# Mutating a Nanobody Against a DUF4242 Domain Protein

## The target and its site

The target was a DUF4242 domain-containing protein from Nanoarchaeota; DUF marks a domain of unknown function. The binder was a nanobody, a single antibody domain that usually grips its target through three loops, CDR1 to CDR3. Each mutant was judged only by how confidently a computer model predicted its interface, so structures and rankings alike were calculated, not measured.

Target sequence: MVEVLVIHMPSQDKLDKAKDTLSKVSEMAKNKKLPDGLKLKEMYFDEKNNIAVCKWEAEDPQKLLDTAKQLNVDWDIKVLVGPKELYKKKLF

Starting nanobody: DVQLVESGGGLVQPGGSLRLSCAASESLSGFGSMAWYRQGPGEQRELVAVITLLGSTTYADSVKGRFTISRDNAKNMVYLLMSNLRPEDTAVYYCNRNRNGPWGQGTQVTVSS

Residues are numbered sequentially along each chain shown, not by an antibody scheme.

The target site joined three elements. A helix supplied Leu65, Ala68 and Lys69, a strand ran from Ile77 to Val81, and loops added Met9 and the stretch from Val73 to Asp76. It was thus a greasy surface edged with charge: acidic at Asp74 and Asp76, basic at Lys69 and Lys78.

In the starting model, CDR1 of the binder lay along the strand, where Ser29 and Gly30 hydrogen bonded with Val79 and Ser33 with Asp76. In CDR2, Leu53 and Leu54 covered nonpolar target residues, and Ser56 rested against Asp74.

## Gly30 to Glu

The Gly30 to Glu mutant ranked level with the parent, which was kept. Gly30, in CDR1, had paired backbone to backbone with target Val79. Glu30 lost that bond and only grazed the strand from Lys78 to Val81, while neighbouring Ser29 lost its side-chain bond to the Val79 backbone. The contacts do not explain why these losses carried no predicted cost.

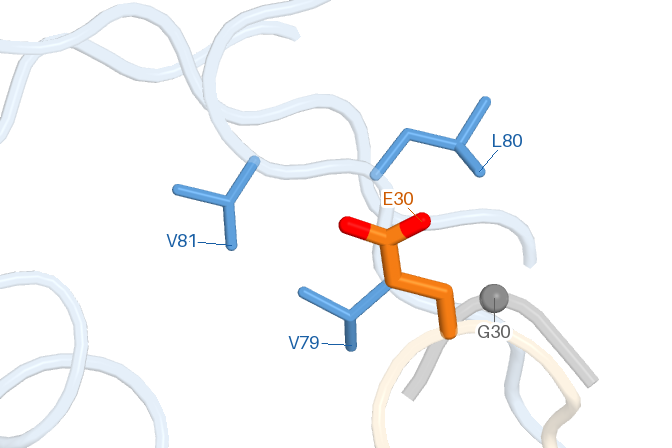
Gly30 to Glu, with the old side chain in gray, the new one in orange and target residues Val79, Leu80 and Val81 in blue. In every panel, a dashed line is a polar contact in that particular model; the description keeps to bonds found in a majority of the models.

## Phe31 to Ile

The modelled interface was essentially unchanged by this mutation, and the parent stayed in place. Phe31 sat at the rim of CDR1, where it made only marginal contact with target Lys78, and Ile31 did the same. Exchanging an aromatic side chain for a smaller aliphatic one probably mattered little because neither was engaged.

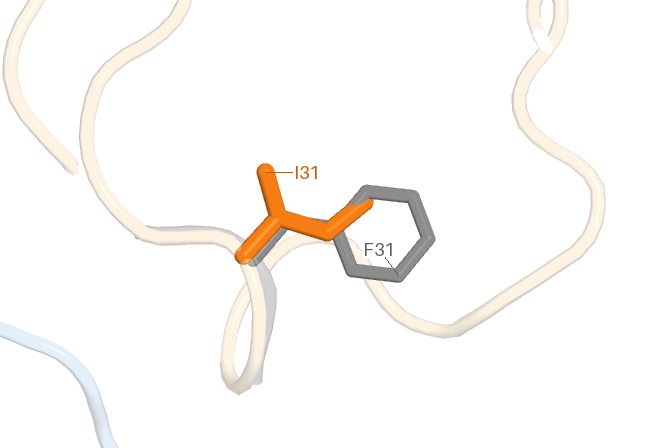
Phe31 to Ile, a position with no target residue close enough to be drawn.

## Ser56 to Asn

The Asn56 mutant ranked higher and became the new parent. Ser56, in CDR2, had rested against target Asp74. Asn56 kept that contact and added a hydrogen bond from its side chain to the Asp74 backbone. The longer, polar amide was probably what brought this bond within reach.

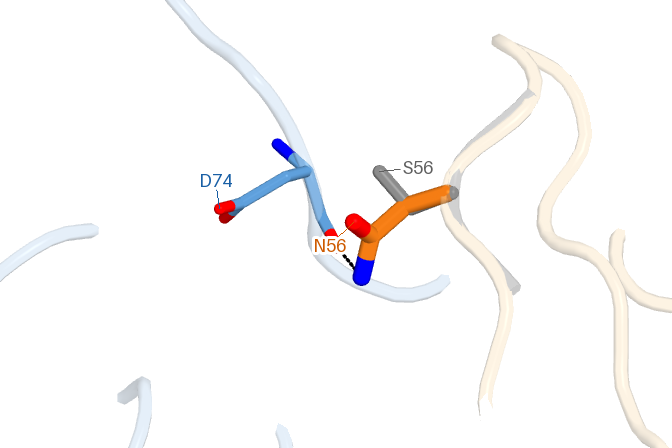
Ser56 to Asn, beside target residue Asp74.

## Asn56 to Gln

Lengthening the same side chain lowered the ranking, so Asn56 was retained. Gln56 still lay against Asp74 but no longer hydrogen bonded to its backbone. Glutamine carries the same amide as asparagine on a longer chain, and that extra length probably suited this spot less well.

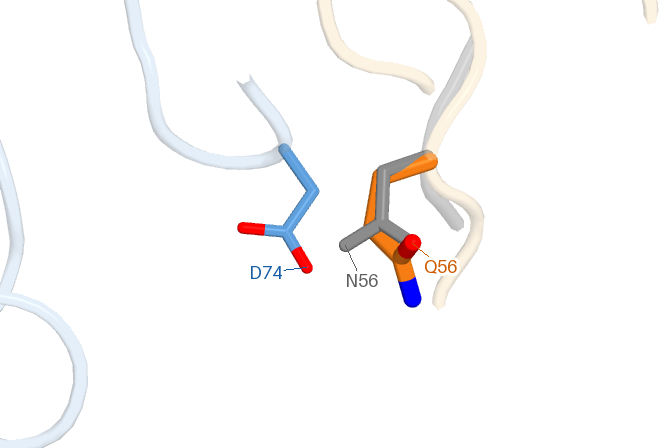
Asn56 to Gln, beside target residue Asp74.

## Ser33 to Ile

The modelled interface deteriorated sharply, and the parent was kept. Ser33, in CDR1, had hydrogen bonded with target Asp76 through both its backbone and its side chain. Isoleucine is bulkier and has no polar group in its side chain, but the model gave no trustworthy placement for this mutant, so the cause remains open.

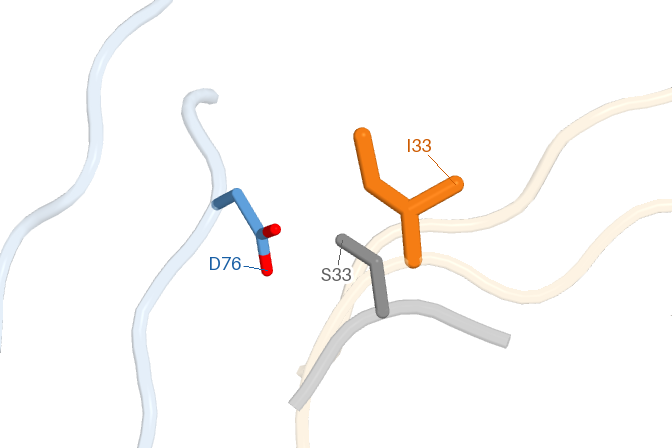
Ser33 to Ile, beside target residue Asp76.

## Ser33 to Thr, Leu54 to Phe, Asn56 to Asp

This triple mutant ranked far lower, and the parent was unchanged. In the parent, Ser33 bonded with Asp76, Leu54 nestled against Ala68, Val73 and Ile77, and Asn56 held the Asp74 backbone. The mutant's binding pose could not be predicted reliably. Asp56 would have put a negative charge beside the target's own Asp74, a plausible source of repulsion, but the three mutations cannot be separated here.

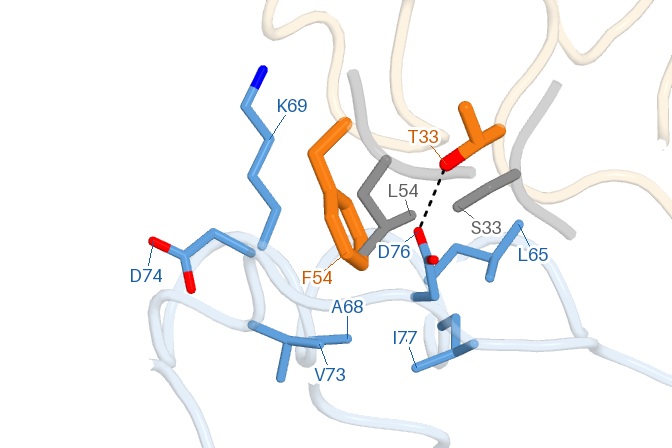
Ser33 to Thr and Leu54 to Phe from the triple mutant, with target residues Leu65, Lys69, Ala68, Val73, Asp74, Asp76 and Ile77.

## Ser29 to Met

The Met29 mutant ranked higher and was carried forward. Ser29 had bonded to Val79 through both backbone and side chain. Met29 kept the backbone pairing, gave up the side-chain bond and reached Leu65 on the target's helix. Contact between two nonpolar side chains probably more than repaid the lost polar one.

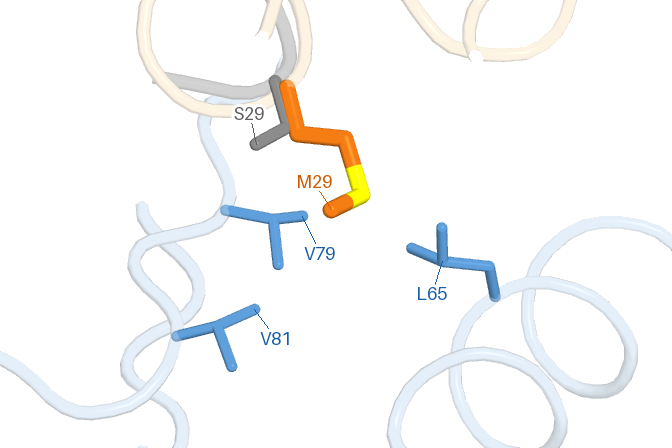
Ser29 to Met, with target residues Leu65, Val79 and Val81.

## Met29 to Leu, Gly30 to Ser, Asn56 to Ser

This triple mutant ranked higher again and became the parent, returning position 56 to its original serine. Leu29 touched Val79 as well as Leu65 and kept its backbone pairing. Ser30 paired backbone to backbone with Val79, where Gly30 in the previous parent had made only slight contact. Ser56 still met Asp74, without the hydrogen bond of Asn56. The added contacts at positions 29 and 30 may have outweighed that loss, though the combination does not show which mutation helped.

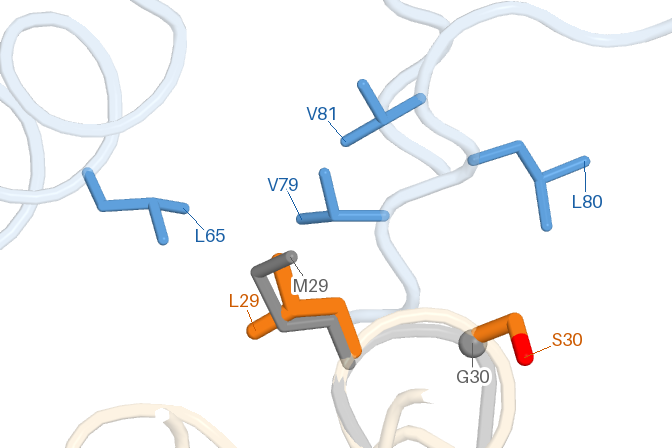
Met29 to Leu and Gly30 to Ser, with target residues Leu65, Val79, Leu80 and Val81.

## Phe31 to Glu

This mutant ranked level with the parent, which stood. Like Phe31 before it, Glu31 only skimmed target Lys78. The two carry opposite charges, yet no salt bridge formed in the model, probably because the side chain remained too peripheral.

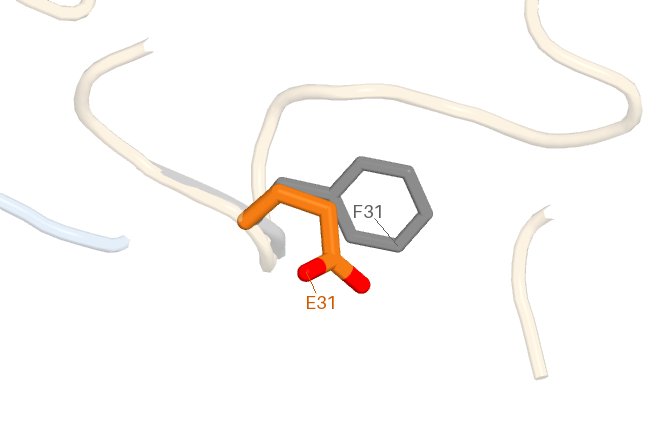
Phe31 to Glu, a position with no target residue close enough to be drawn.

## Leu29 to Gln, Phe31 to Gln, Ser33 to His

The combined mutant ranked far lower, leaving the parent as it was. His33 held Asp76 through both backbone and side chain, and Arg97 in CDR3 gained a salt bridge with the same aspartate, although it also came near the like-charged Lys78. Against this, Gln29 lost the firm contacts of Leu29 with Leu65 and Val79, Ser30 lost its backbone pairing, and Leu53 came away from Lys78. Placing a polar side chain on the greasy patch at position 29 is a likely contributor, but the combination leaves that unproven.

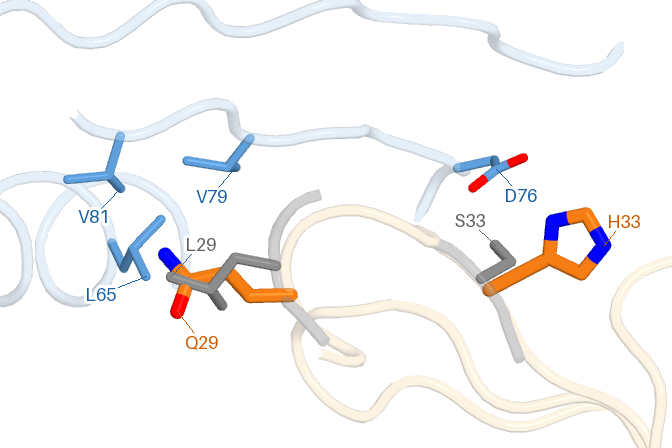
Leu29 to Gln and Ser33 to His from the triple mutant, with target residues Leu65, Asp76, Val79 and Val81.

## Gly32 to Trp

The modelled interface deteriorated greatly, and Gly32 was kept. This CDR1 glycine, which has no side chain, passed close to target Ile77 and Lys78 without firm contact. No dependable pose emerged for Trp32. A large aromatic group probably had no room so near the strand.

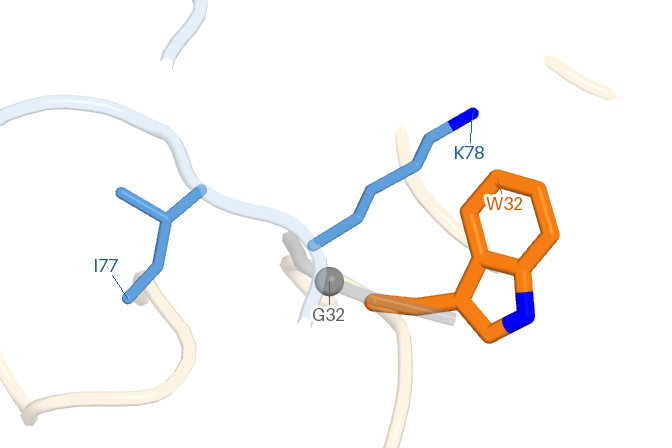
Gly32 to Trp, with target residues Ile77 and Lys78.

## Leu29 to Ser

Restoring the original serine at position 29 dropped the ranking far below the parent, which was retained. Leu29 had covered Leu65 and Val79, and serine is too small and polar to replace that nonpolar contact. This probably contributed, but the mutant had no reliable pose, and the contacts do not explain so large a fall for a residue the starting design had carried.

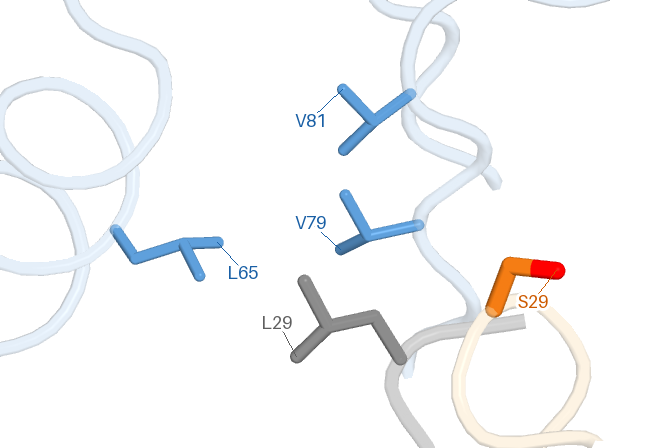
Leu29 to Ser, with target residues Leu65, Val79 and Val81.

## Leu54 to Phe

This single mutant ranked far lower, and the parent held. Phe54 actually touched more of the target than Leu54 had, adding Leu65 and Lys69 to Ala68, Val73 and Ile77. Meanwhile, neighbouring Leu53 lost its contact with Lys78. The larger aromatic ring may have been too big for the space, disturbing the loop around it.

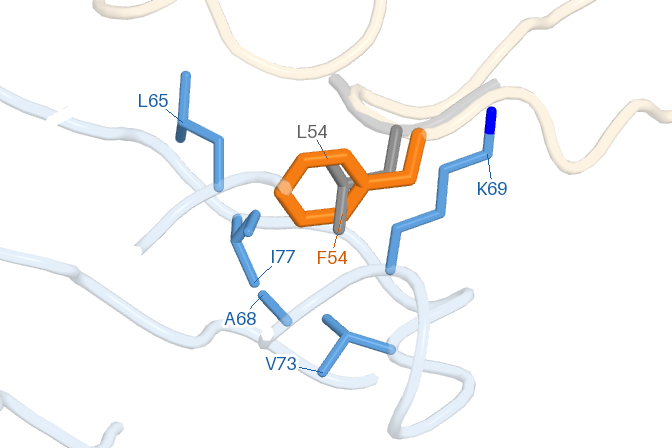
Leu54 to Phe, with target residues Leu65, Ala68, Lys69, Val73 and Ile77.

## Leu29 to Ile, Gly32 to Glu, Leu53 to Arg

This triple mutant also ranked far lower, and the parent was kept. Leu29 and Leu53 had both covered nonpolar parts of the strand, with Leu53 meeting Ile77, Lys78 and Val79. The mutant had no credible pose. Arg53 would have brought a positive charge towards Lys78, which may have hurt, but no one mutation can be held responsible.

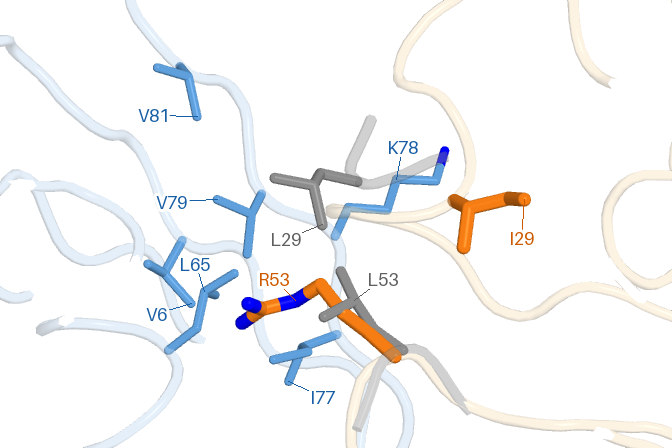
Leu29 to Ile and Leu53 to Arg, laid onto the parent's pose, with target residues Val6, Leu65, Ile77, Lys78, Val79 and Val81.

## Thr52 to Arg

The Arg52 mutant ranked about equal to the parent, which was not replaced. Thr52, in CDR2, had rested on target Trp75. Arg52 kept that contact and formed a salt bridge with Asp76, as their opposite charges allow. The contacts do not show why this brought no predicted gain.

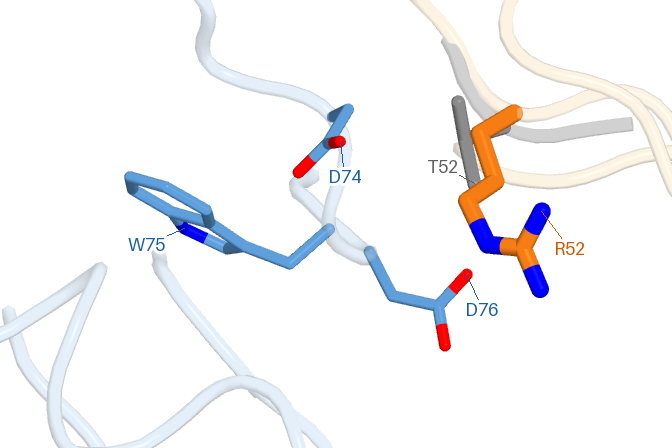
Thr52 to Arg, with target residues Asp74, Trp75 and Asp76.

## Gly32 to Leu

The ranking fell far below the parent, so Gly32 remained. Leucine is smaller than tryptophan and not aromatic, yet this mutant too lacked a trustworthy pose. The simplest inference is that a side chain of either size was too large here, beside Ile77 and Lys78.

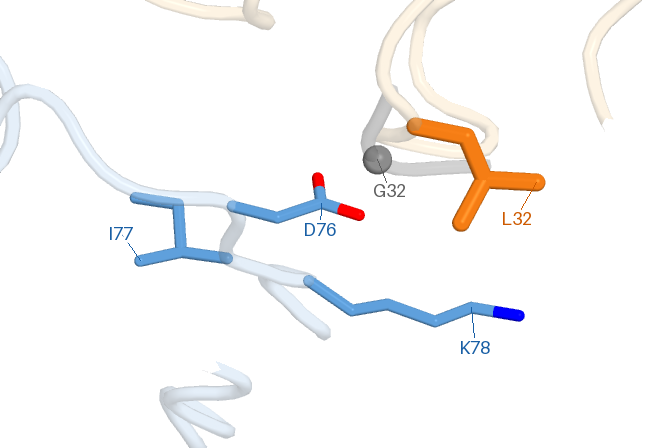
Gly32 to Leu, with target residues Asp76, Ile77 and Lys78.

## Ser56 to Phe

This mutation left the ranking about where it was, and the parent stayed. Ser56 had met only Asp74, whereas Phe56 spread over Lys69, Asn72, Val73 and Asp74. Much of that added surface was polar or charged, which may be why a greasy aromatic ring gained nothing from it.

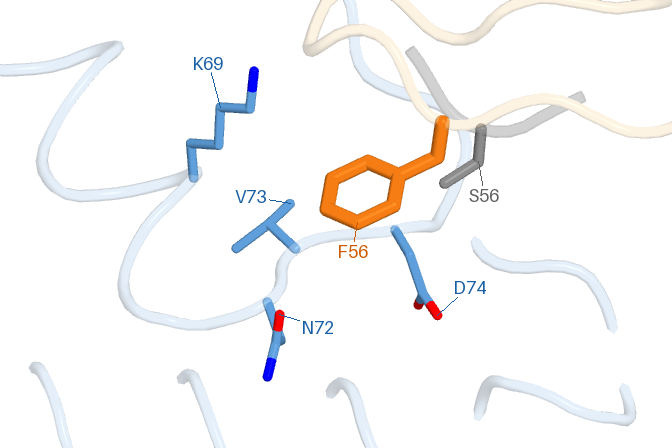
Ser56 to Phe, with target residues Lys69, Asn72, Val73 and Asp74.

## Ser30 to Asp

The Asp30 mutant ranked lower, and Ser30 was kept. Ser30 had paired with the Val79 backbone, but Asp30 made only glancing contact with Lys78, Val79 and Leu80. Leu29 also lost its contact with Val79, and this loss of nonpolar contact probably contributed.

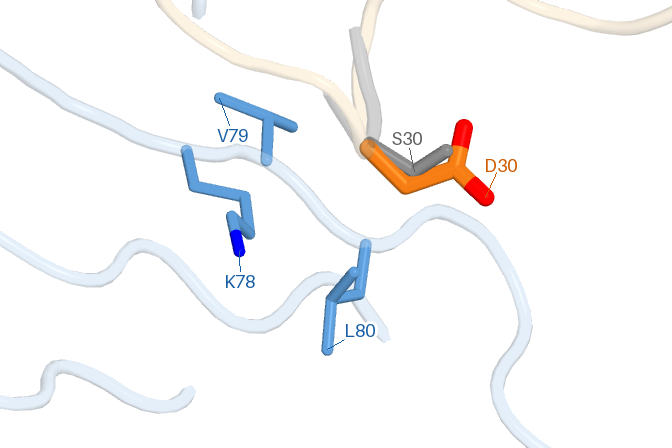
Ser30 to Asp, with target residues Lys78, Val79 and Leu80.

## Ser33 to Met

The Met33 mutant ranked higher and replaced the parent. Ser33 had bonded with Asp76 through its side chain. Met33 instead used its backbone and laid its side chain against the same residue. Arg97 gained a salt bridge with Asp76 and contact with Lys78, despite their like charges, while Ser30 lost its backbone pairing. The new contacts around Asp76 probably outweighed that loss. Since methionine is also nonpolar, lost polarity alone cannot account for the failure of Ile33.

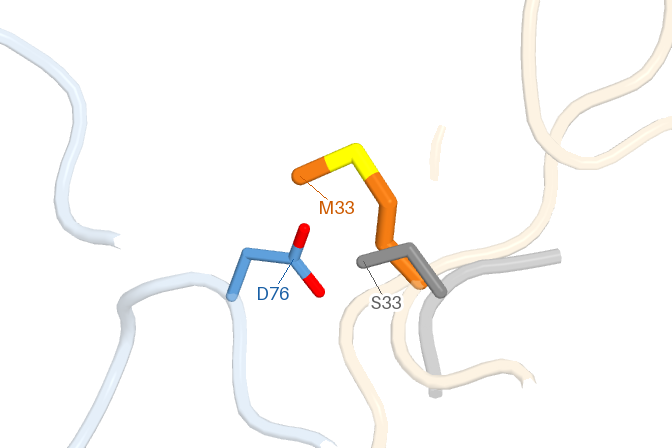
Ser33 to Met, beside target residue Asp76.

## The final design

The Met33 mutant was the best design overall and ranked far above the starting nanobody, with a confidently predicted interface. It differed from the start by Leu29, Ser30 and Met33.

Final nanobody: DVQLVESGGGLVQPGGSLRLSCAASESLLSFGMMAWYRQGPGEQRELVAVITLLGSTTYADSVKGRFTISRDNAKNMVYLLMSNLRPEDTAVYYCNRNRNGPWGQGTQVTVSS

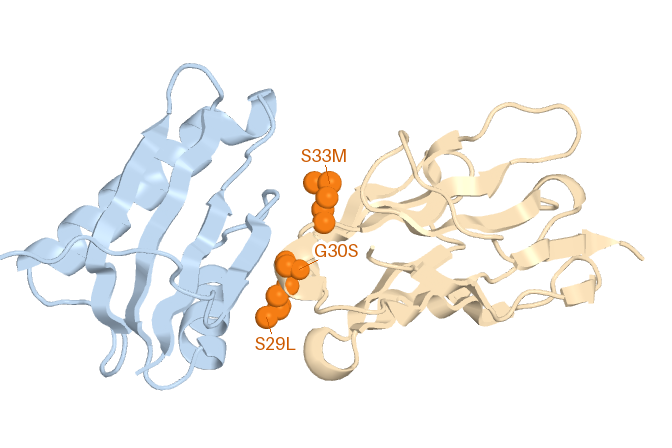
The whole final complex, with the target in pale blue, the binder in pale orange and the side chains that differ from the start as orange spheres.

## What this target wants from a binder

The predictions favor a nonpolar side chain at binder position 29, facing Leu65 and Val79. Methionine improved on serine there, and leucine arrived in a combination that ranked higher still. Serine later failed in the leucine parent; glutamine and isoleucine failed only in company, so their own effects are unknown.

Position 30 is best kept small: serine came in with the successful combination, aspartate ranked lower, and glutamate was neutral in the starting design. Position 32 should remain glycine, since both side chains tested alone were strongly disfavored. At position 33, methionine beside Asp76 is preferred and isoleucine is to be avoided.

In CDR2, leucine at position 54 suits the pocket formed by Leu65, Ala68, Val73 and Ile77, and phenylalanine does not. Leu53 covers the strand, though its only replacement, arginine, was tested alongside others. Arg97 can pair with Asp76, but that salt bridge also appeared in a failed mutant, so it is no guarantee.

Positions 31, 52 and 56 offer more freedom. Asparagine at 56 helped in an early parent and glutamine undid the gain, yet serine served in the final design. Overall, the predictions favor well-fitted nonpolar side chains over the greasy centre, and they warn against bulk where the loop runs close to the strand.